A nanobody against bacterial ribosomal protein uL29

The target was uL29, a protein of the large subunit of the bacterial ribosome, and the binder was a nanobody (VHH) of 121 residues. The structures and binding effects described here were computed rather than measured, and may be mistaken.

Target sequence: MSTNKWFKEEKLRDKSVSELRDMARELKSLSFTHRMDRLSGKLENYRMIPQTRRRLAAVYNLIREKELNGGAK

Starting nanobody: QVQLQESGGGLEQPGGSLRLSCATSGVTSSIFSVGWYRQAPGKQRELVATFAGRRITLYADFVEGRFTISRDNAKNTVYLQMNGLRPEDTAVYYCHAELIRGSPLDRTGYWGQGTQVTVSS

Here is the predicted structure of the unmutated complex.
């Protein structure tokens, strides 16, 4: 539900596949940083971990969708 | 000396709008994240919205699309546009920034003093 609102607010469908891949790399790096912060006791908002995972999944699904549509052409 | 100066809080009616601003200064290293937290009386401080890196924004679930985080890098300012305000949004809103000291895993956090947002019928 909140992932769908994030999806619309960031206008992800308007972004190129290249931009979406950059976002995915950033989300993966952020997910790693959050997990390391949690292990060292630095993470102040541990709810970021599942949110980041959900965002990453939504970005990958959109990339897959765009590649299938572009590949069909 | 990193400084975060919040402004734009105030009293609003349900359904109203406010725009919060956070001006940053004294930043000499890369920003890892910058955004907004809030704390209502008797509650823990909680994330509202934040930029995390260059392209990623994160919003708390309770935002439900009502708030939008944005920034103007030329002015070193981060904004929170708050629409559809509800009494439950009443809180002190804090700007928070994390600066990278040497690697993304070595960061220093800074808090502003907070700006009060009050939503009453």
């Amino acid at each position: 539900m909140s992932t769908n609102k994030w999806f619309k607010e960031e206008k992800l469908r308007d972004k190129s596949v290249s931009e979406l891949r950059d976002m995915a790399r950033e989300l993966k790096s952020l997910s790693f940083t959050h997990r390391m912060d949690r292990l060292s006791g630095k993470l102040e908002n541990y709810r970021m971990i599942p949110q980041t995972r959900r965002r990453l999944a939504a970005v990958y699904n959109l990339i897959r969708e765009k590649e299938l549509n572009g590949g069909a052409k | 000396q990193v400084q975060l100066q919040e402004s734009g809080g105030g009293l609003e009616q349900p359904g109203g709008s406010l725009r919060l601003s956070c001006a940053t200064s004294g930043v000499t290293s890369s920003i890892f994240s910058v955004g907004w937290y809030r704390q209502a009386p008797g509650k823990q401080r909680e994330l509202v919205a934040t930029f995390a890196g260059r392209r990623i924004t994160l919003y708390a679930d309770f935002v439900e699309g009502r708030f939008t985080i944005s920034r103007d890098n030329a002015k070193n300012t981060v904004y929170l546009q708050m629409n559809g305000l509800r009494p439950e949004d009443t809180a002190v809103y804090y700007c928070h920034a994390e600066l990278i000291r040497g690697s993304p895993l070595d960061r220093t956090g800074y808090w502003g003093q907070g700006t009060q947002v009050t939503v009453s019928s």

The site was mostly helical. It ran along the target from Asp22 to Asp37, mixing acidic side chains with the nonpolar Met23, Leu27, Leu30 and Met36, and also took in Met48 and residues near the N-terminus. The nanobody met it with all three CDR loops and part of its framework. Residues are numbered sequentially along each chain, not by an antibody scheme, and all substitutions were in the binder.

1. The candidate with A52V/I56V was predicted to bind more weakly than the starting design and was dropped. In CDR2, Ala52 had rested on the target's Leu30, and Ile56 on its Met23, Glu26 and Leu27. The variant could not be placed on the target with confidence. Shortening Ile56 may have loosened its fit, but the two substitutions were not separated.

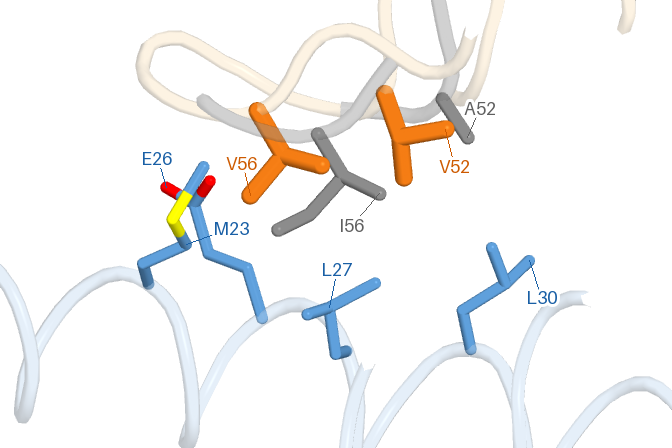
A52V/I56V near the target's Met23, Glu26, Leu27 and Leu30, with old side chains in gray, new ones in orange and target residues in blue. Only one of the repeated predictions is pictured each time, with dashes for its possible hydrogen bonds; some don't hold up in repeat predictions, and the text doesn't count them.

2. In the modelled complex, G53S/R54K enhanced affinity, and this became the best design so far. Gly53 in CDR2 had only grazed the target's Glu26, whereas serine lay against it and formed a hydrogen bond. Lys54, like the arginine before it, scarcely reached Glu26. The binder's Ile56 exchanged target Glu26 for Leu30, and its Thr57 lost a hydrogen bond to target Glu10. Gaining a side chain at 53 was a plausible, though unproven, source of the benefit.

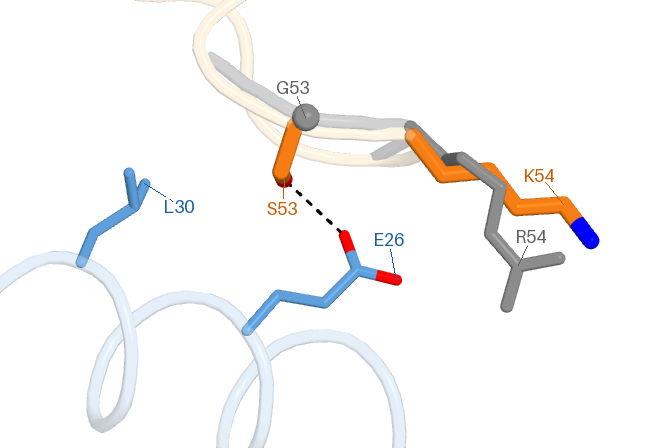
G53S/R54K beside the target's Glu26 and Leu30.

3. In the calculations, R107Y appeared to compromise binding severely, and it was discarded. Arg107 in CDR3 had formed a salt bridge with the target's Asp37; with tyrosine, no reliable binding geometry emerged. A neutral ring cannot replace that charge pairing, which suggested that the bridge helped to anchor the loop.

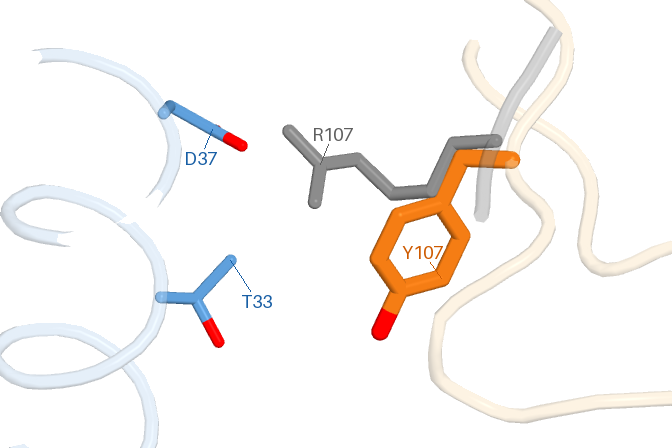
R107Y, overlaid on the earlier design's pose, with the target's Thr33 and Asp37.

4. In this binder, I56K/T57M greatly reduced predicted binding and was not kept. Ile56 had lain against the target's Met23, Leu27 and Leu30, while Thr57 made a backbone hydrogen bond to target Arg55. The variant's position on the target was uncertain. Placing a charge on so nonpolar a patch was probably costly, although the methionine may have contributed.

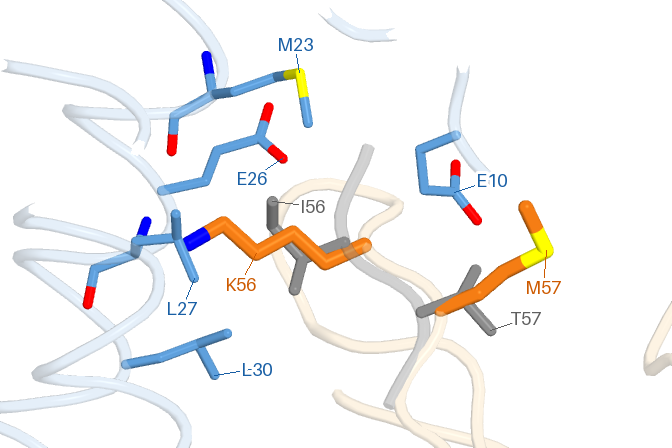
I56K/T57M, overlaid on the earlier design's pose, with the target's Glu10, Met23, Glu26, Leu27 and Leu30.

5. L58F/R107A probably impaired binding, according to the model, and was set aside. Leu58 in CDR2 had touched the target's Met48 and Arg55, and phenylalanine extended this to His34, Gln51 and Thr52. Ala107, however, gave up the salt bridge to target Asp37 and only brushed Lys42. The binder's Tyr59 and Ala60 lost backbone hydrogen bonds, and its Leu105 left target Thr33. The wider contact at 58 evidently did not make up for the accompanying losses.

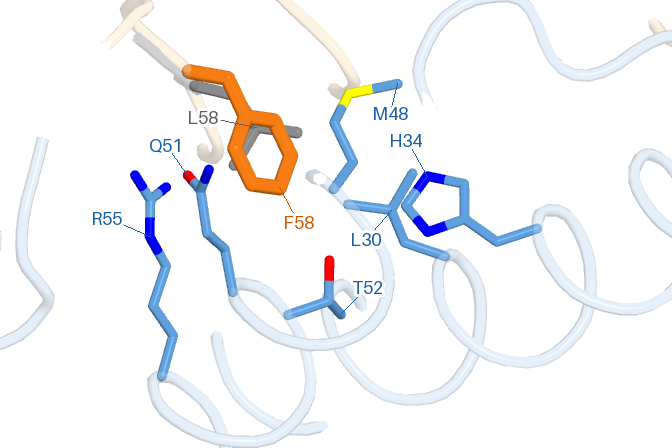
L58F among the target's Leu30, His34, Met48, Gln51, Thr52 and Arg55.

6. The candidate with K54R/L105H was a weaker predicted binder than the best design so far, which stood. Arg54 gained a salt bridge to the target's Glu26, though the binder's Ser53 no longer packed there. In CDR3, Leu105 had covered the target's Phe32, Thr33 and Met36, of which histidine retained only Phe32. A more polar side chain may have suited this largely nonpolar surface poorly enough to outweigh the new bridge.

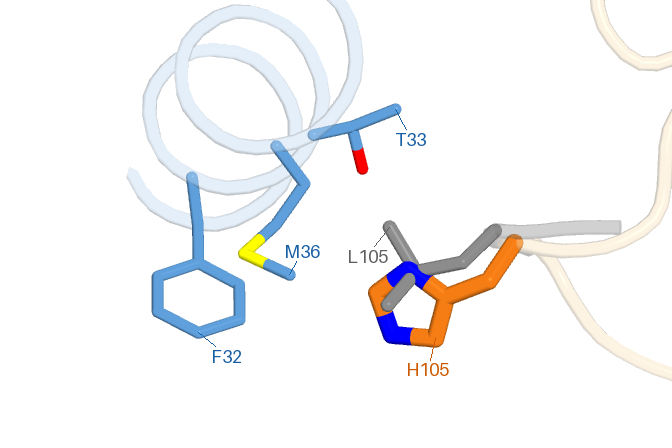
L105H facing the target's Phe32, Thr33 and Met36.

7. S53A/L58M caused a large fall in computed affinity and was abandoned. Alanine lacked the hydroxyl that Ser53 had offered to the target's Glu26, and a more flexible chain replaced Leu58 against target Met48 and Arg55. The model settled on no dependable arrangement, so the cause of so large an effect remained unclear.

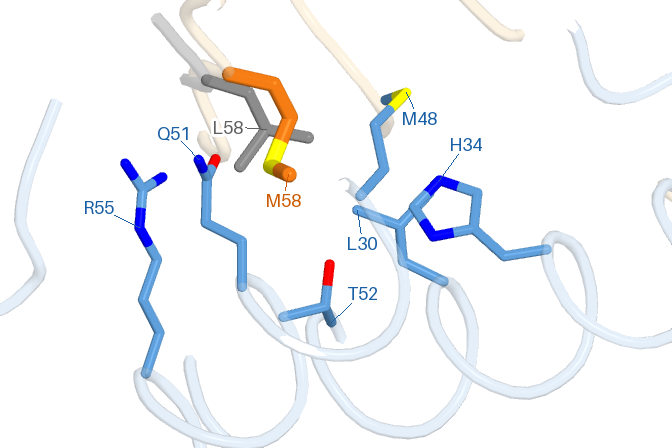
L58M with the target's Leu30, His34, Met48, Gln51, Thr52 and Arg55.

8. In the modelling, R55V/L105I appeared to damage binding badly, and it went no further. The binder's Arg55 in CDR2 had lain along the target's Asp22, Met23 and Glu26, forming salt bridges to the acids and a backbone hydrogen bond to Glu26. Valine had neither the reach nor the charge for this role, and isoleucine altered the shape presented to target Phe32, Thr33 and Met36. No trustworthy complex was obtained; loss of the arginine seemed the likelier cause.

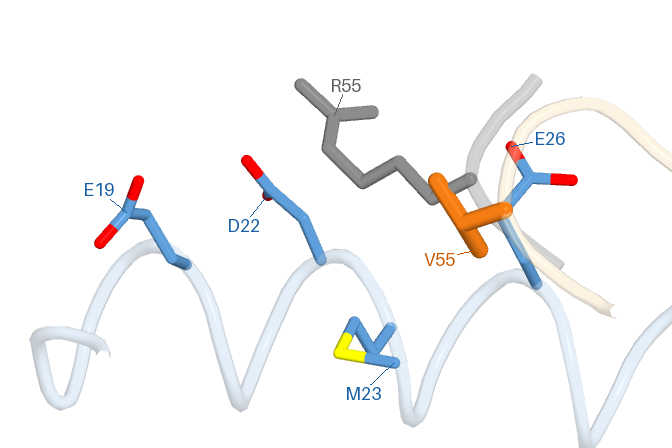
R55V opposite the target's Glu19, Asp22, Met23 and Glu26.

9. In this binder, L58A left predicted binding about the same and was not adopted. Alanine gave up leucine's contact with the target's Met48 and hardly reached its Arg55. The binder's framework residue Leu47 also left Met48, and its Tyr59 and Ala60 lost backbone hydrogen bonds. That all this cost so little suggested that bulk at position 58 was dispensable.

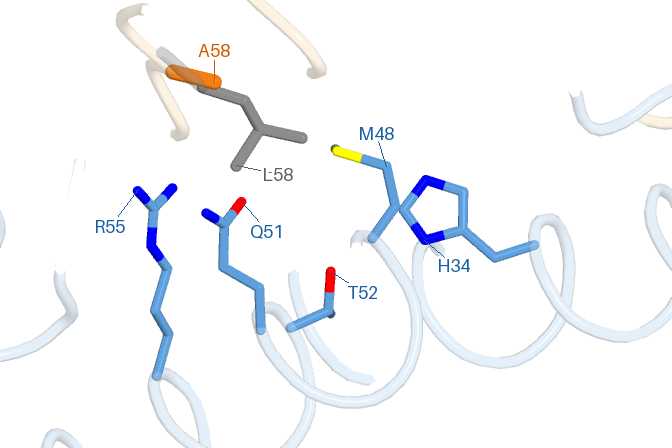
L58A with the target's His34, Met48, Gln51, Thr52 and Arg55.

10. F32Y probably made no difference to binding, by prediction, so phenylalanine stayed. This CDR1 residue had been in contact with the target's Thr33 and, in the starting design, Leu30. Tyrosine kept against Thr33 and added a hydrogen bond to it, but did not pack on Leu30, and the binder's Tyr59 and Ala60 lost contacts with target Met1. Gains and losses may have cancelled.

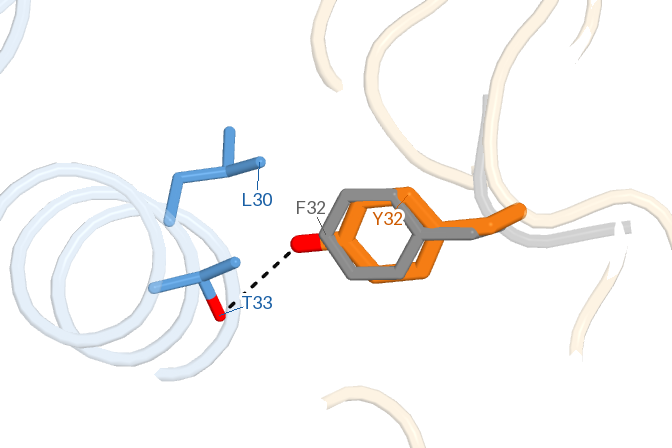
F32Y next to the target's Leu30 and Thr33.

11. The candidate with Y59K was predicted to bind more strongly and became the best design so far. Lysine at this CDR2 position preserved tyrosine's contact with the target's Met1 but not its backbone hydrogen bond to Gln51. The binder's Ile56 lost target Leu30, and its Ala60 lost a backbone bond to Met1. These contacts did not explain the gain, though a positive charge near the target's Glu9 may have helped.

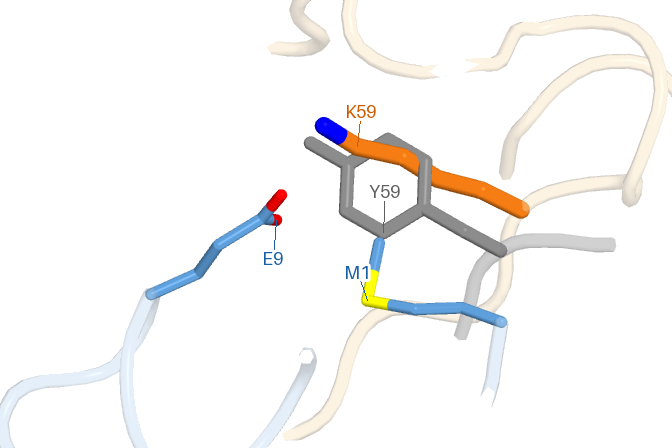
Y59K near the target's Met1 and Glu9.

12. A52R/S53F was affinity-enhancing in the computed complex, and both substitutions were carried forward. Arg52 rested on the target's Leu30, as alanine had. Phe53 gave up serine's hydrogen bond but spread across target Glu26, Ser29 and Leu30. The binder's Phe32 also packed on Leu30, and its Lys54 gained a backbone hydrogen bond to Glu26. Broader coverage of the helix by the ring was a reasonable explanation, although arginine may have shared the credit.

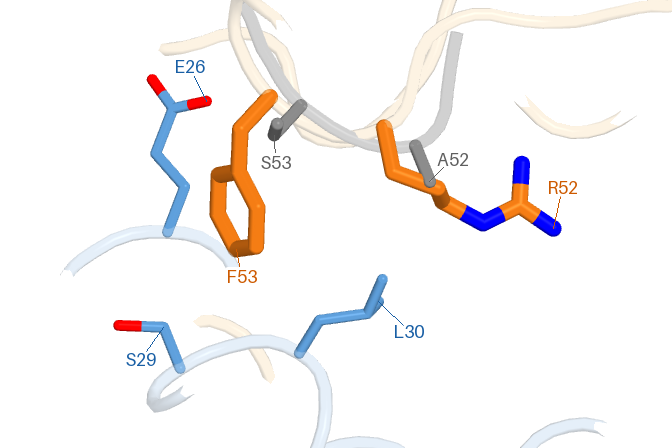
A52R/S53F against the target's Glu26, Ser29 and Leu30.

13. In the calculations, R55K/I56F appeared to weaken binding sharply, and it was rejected. Lysine kept the charge of the binder's Arg55 but not the guanidinium group that had paired with target Asp22 and Glu26. Phenylalanine brought a rigid ring to where Ile56 had fitted against target Met23, Glu26 and Leu27. The resulting complex was too uncertain to interpret.

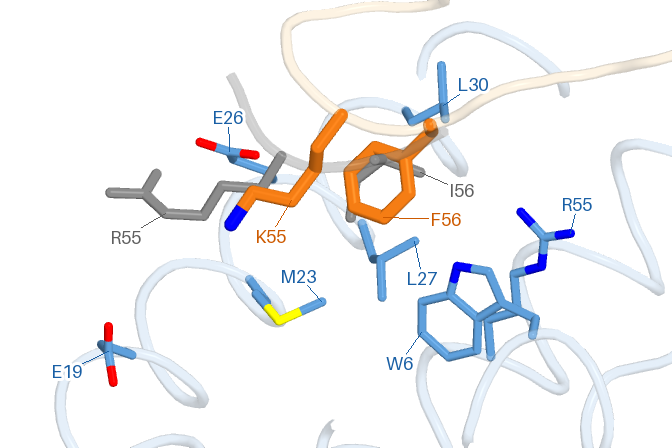
R55K/I56F with the target's Trp6, Glu19, Met23, Glu26, Leu27, Leu30 and Arg55.

14. In this binder, F53I/I56L greatly lowered expected affinity and was not retained. Both positions stayed hydrophobic, yet the model found no convincing placement. Isoleucine lacked the flat face that Phe53 had laid on the target's Glu26, Ser29 and Leu30, and leucine moved the branch point that Ile56 had presented to target Met23 and Leu27. Shape seemed to matter at one or both positions.

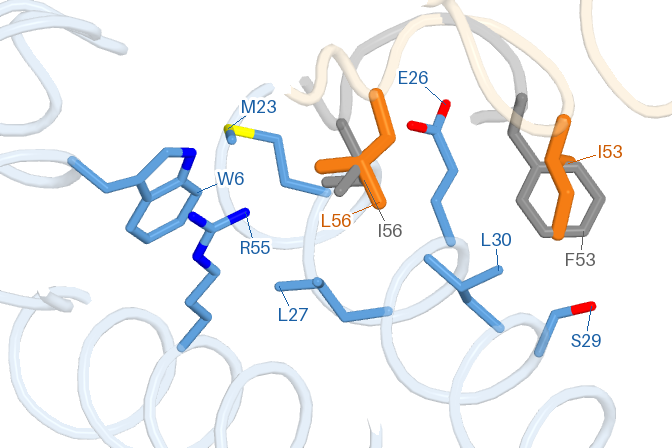
F53I/I56L with the target's Trp6, Met23, Glu26, Leu27, Ser29, Leu30 and Arg55.

15. R55K/T57P probably impaired binding, as modelled, and was dropped. The binder's Lys55 kept arginine's packing and backbone hydrogen bond, but its salt bridge went to the target's Glu19 instead of Asp22 and Glu26. Pro57 touched target Glu10 but lost threonine's hydrogen bond to it, as well as the backbone bond to target Arg55. Either loss could have been responsible. Because lysine allowed a defined complex here, I56F had probably contributed to the outcome of candidate 13.

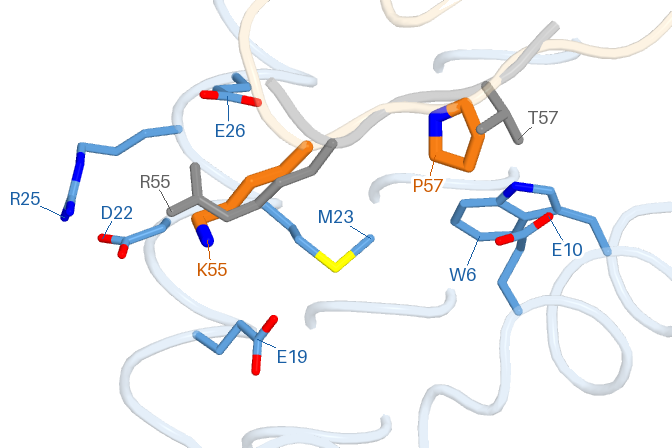
R55K/T57P with the target's Trp6, Glu10, Glu19, Asp22, Met23, Arg25 and Glu26.

16. The candidate with S30G/L58Q was a stronger predicted binder and became the best design so far. Position 30 in CDR1 made no lasting contact with the target before or after. Gln58 lay against target Met48, as leucine had, and the neighboring Thr57 of the binder gained a hydrogen bond to target Trp6. A small adjustment of CDR2 may have helped, but neither substitution was tested alone.

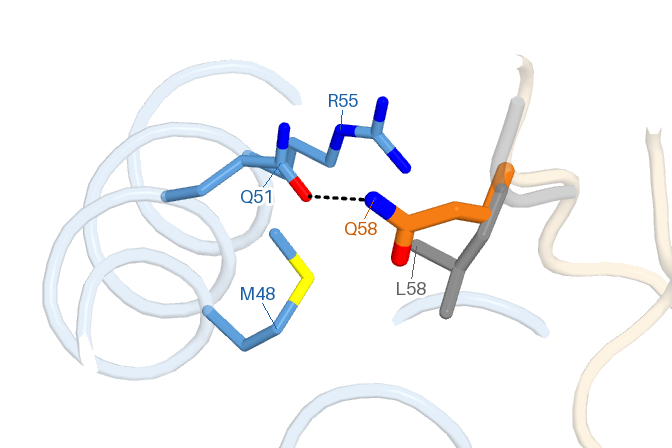
L58Q beside the target's Met48, Gln51 and Arg55.

17. P104L/G109S, both in CDR3, was roughly neutral for computed affinity and was not taken up. Pro104 had skimmed the target's Thr33, and leucine made only glancing contact with Ser29, Phe32 and Thr33. Position 109 stayed clear of the target, while the binder's Leu105 lost its packing on Thr33. The added hydrophobic group apparently sat too far out to help.

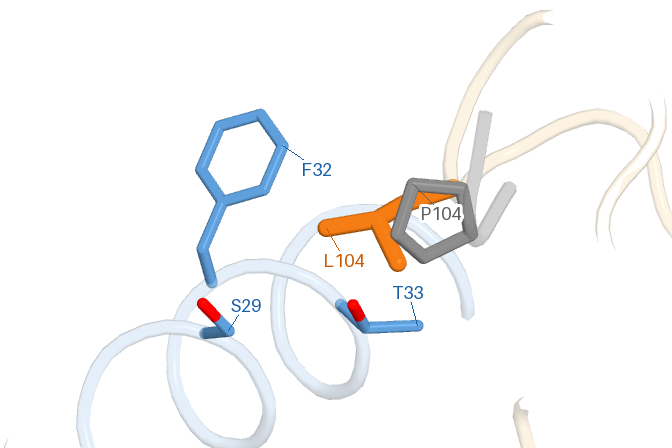
P104L near the target's Ser29, Phe32 and Thr33.

18. In the modelling, F53G appeared to compromise binding severely, so phenylalanine was kept. Without the ring, the contact with the target's Glu26, Ser29 and Leu30 shrank to a faint touch on Glu26, and the binder's Thr57 lost its hydrogen bond to target Trp6. This single substitution gave direct support to the idea that the side chain at 53 carried much of the interaction.

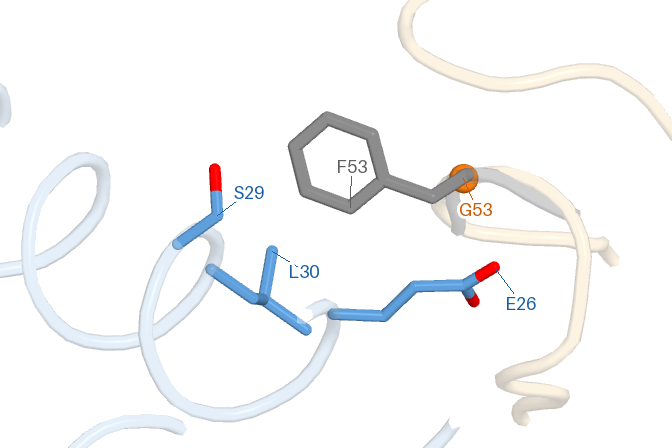
F53G facing the target's Glu26, Ser29 and Leu30.

19. In this binder, G109S did not appreciably alter predicted binding and was not kept. Neither glycine nor serine held a steady contact with the target, consistent with a position outside the interface. The binder's Leu105 picked up target Phe32, without evident benefit.

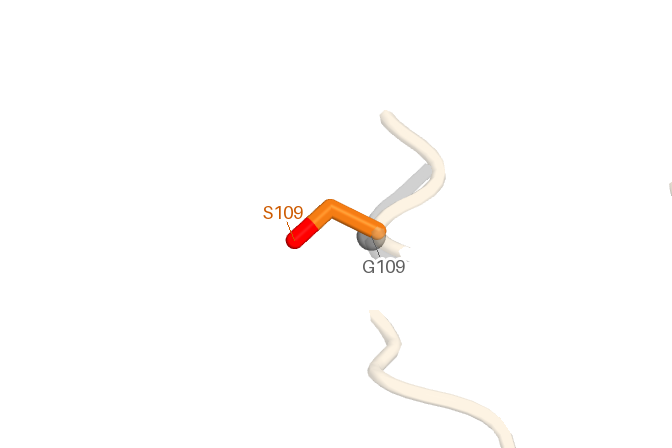
G109S, with no target residue close enough to be drawn.

The best design overall was candidate 16, which differed from the start by S30G/A52R/G53F/R54K/L58Q/Y59K. It was predicted to bind far better than the starting nanobody, and its interface was modelled with confidence.

Final nanobody: QVQLQESGGGLEQPGGSLRLSCATSGVTSGIFSVGWYRQAPGKQRELVATFRFKRITQKADFVEGRFTISRDNAKNTVYLQMNGLRPEDTAVYYCHAELIRGSPLDRTGYWGQGTQVTVSS

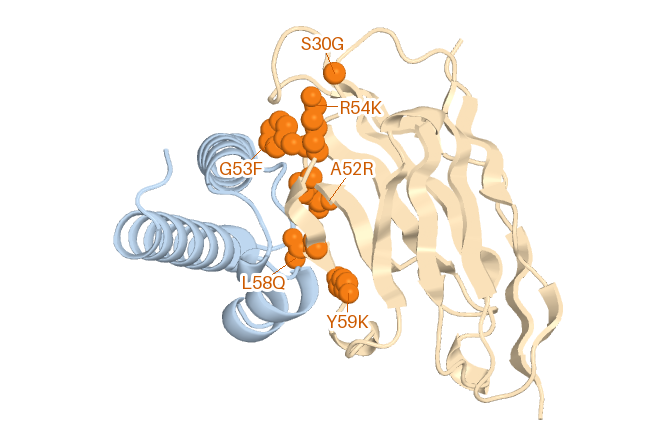
The whole final complex, with the target in pale blue, the binder in pale orange and side chains that differ from the start as orange spheres.

The predictions favored a binder that covered the nonpolar face of the target helix and paired positive charges with the acids at either end. CDR2 carried most of this interface, with an aromatic ring at 53 over target Glu26, Ser29 and Leu30, arginine at 55 against Asp22 and Glu26, and isoleucine at 56 on Met23 and Leu27. The binder's Thr57 supplied hydrogen bonds to target Trp6 and Glu10, and lysine was favored at 59, where it formed a salt bridge with target Glu9 in the final model. In CDR3, the predictions favored leucine at 105 on target Thr33 and Met36, and arginine at 107 opposite Asp37.

The changes to avoid were removing the side chain at 53 or the charge at 107. Every candidate that replaced the binder's Arg55, Ile56, Thr57 or Leu105 also had lower predicted affinity, even with conservative choices, although each carried a second substitution. Binder positions 32, 58, 104 and 109 tolerated some variation, but an extra hydrogen bond or a larger hydrophobic group there did not in itself raise predicted affinity.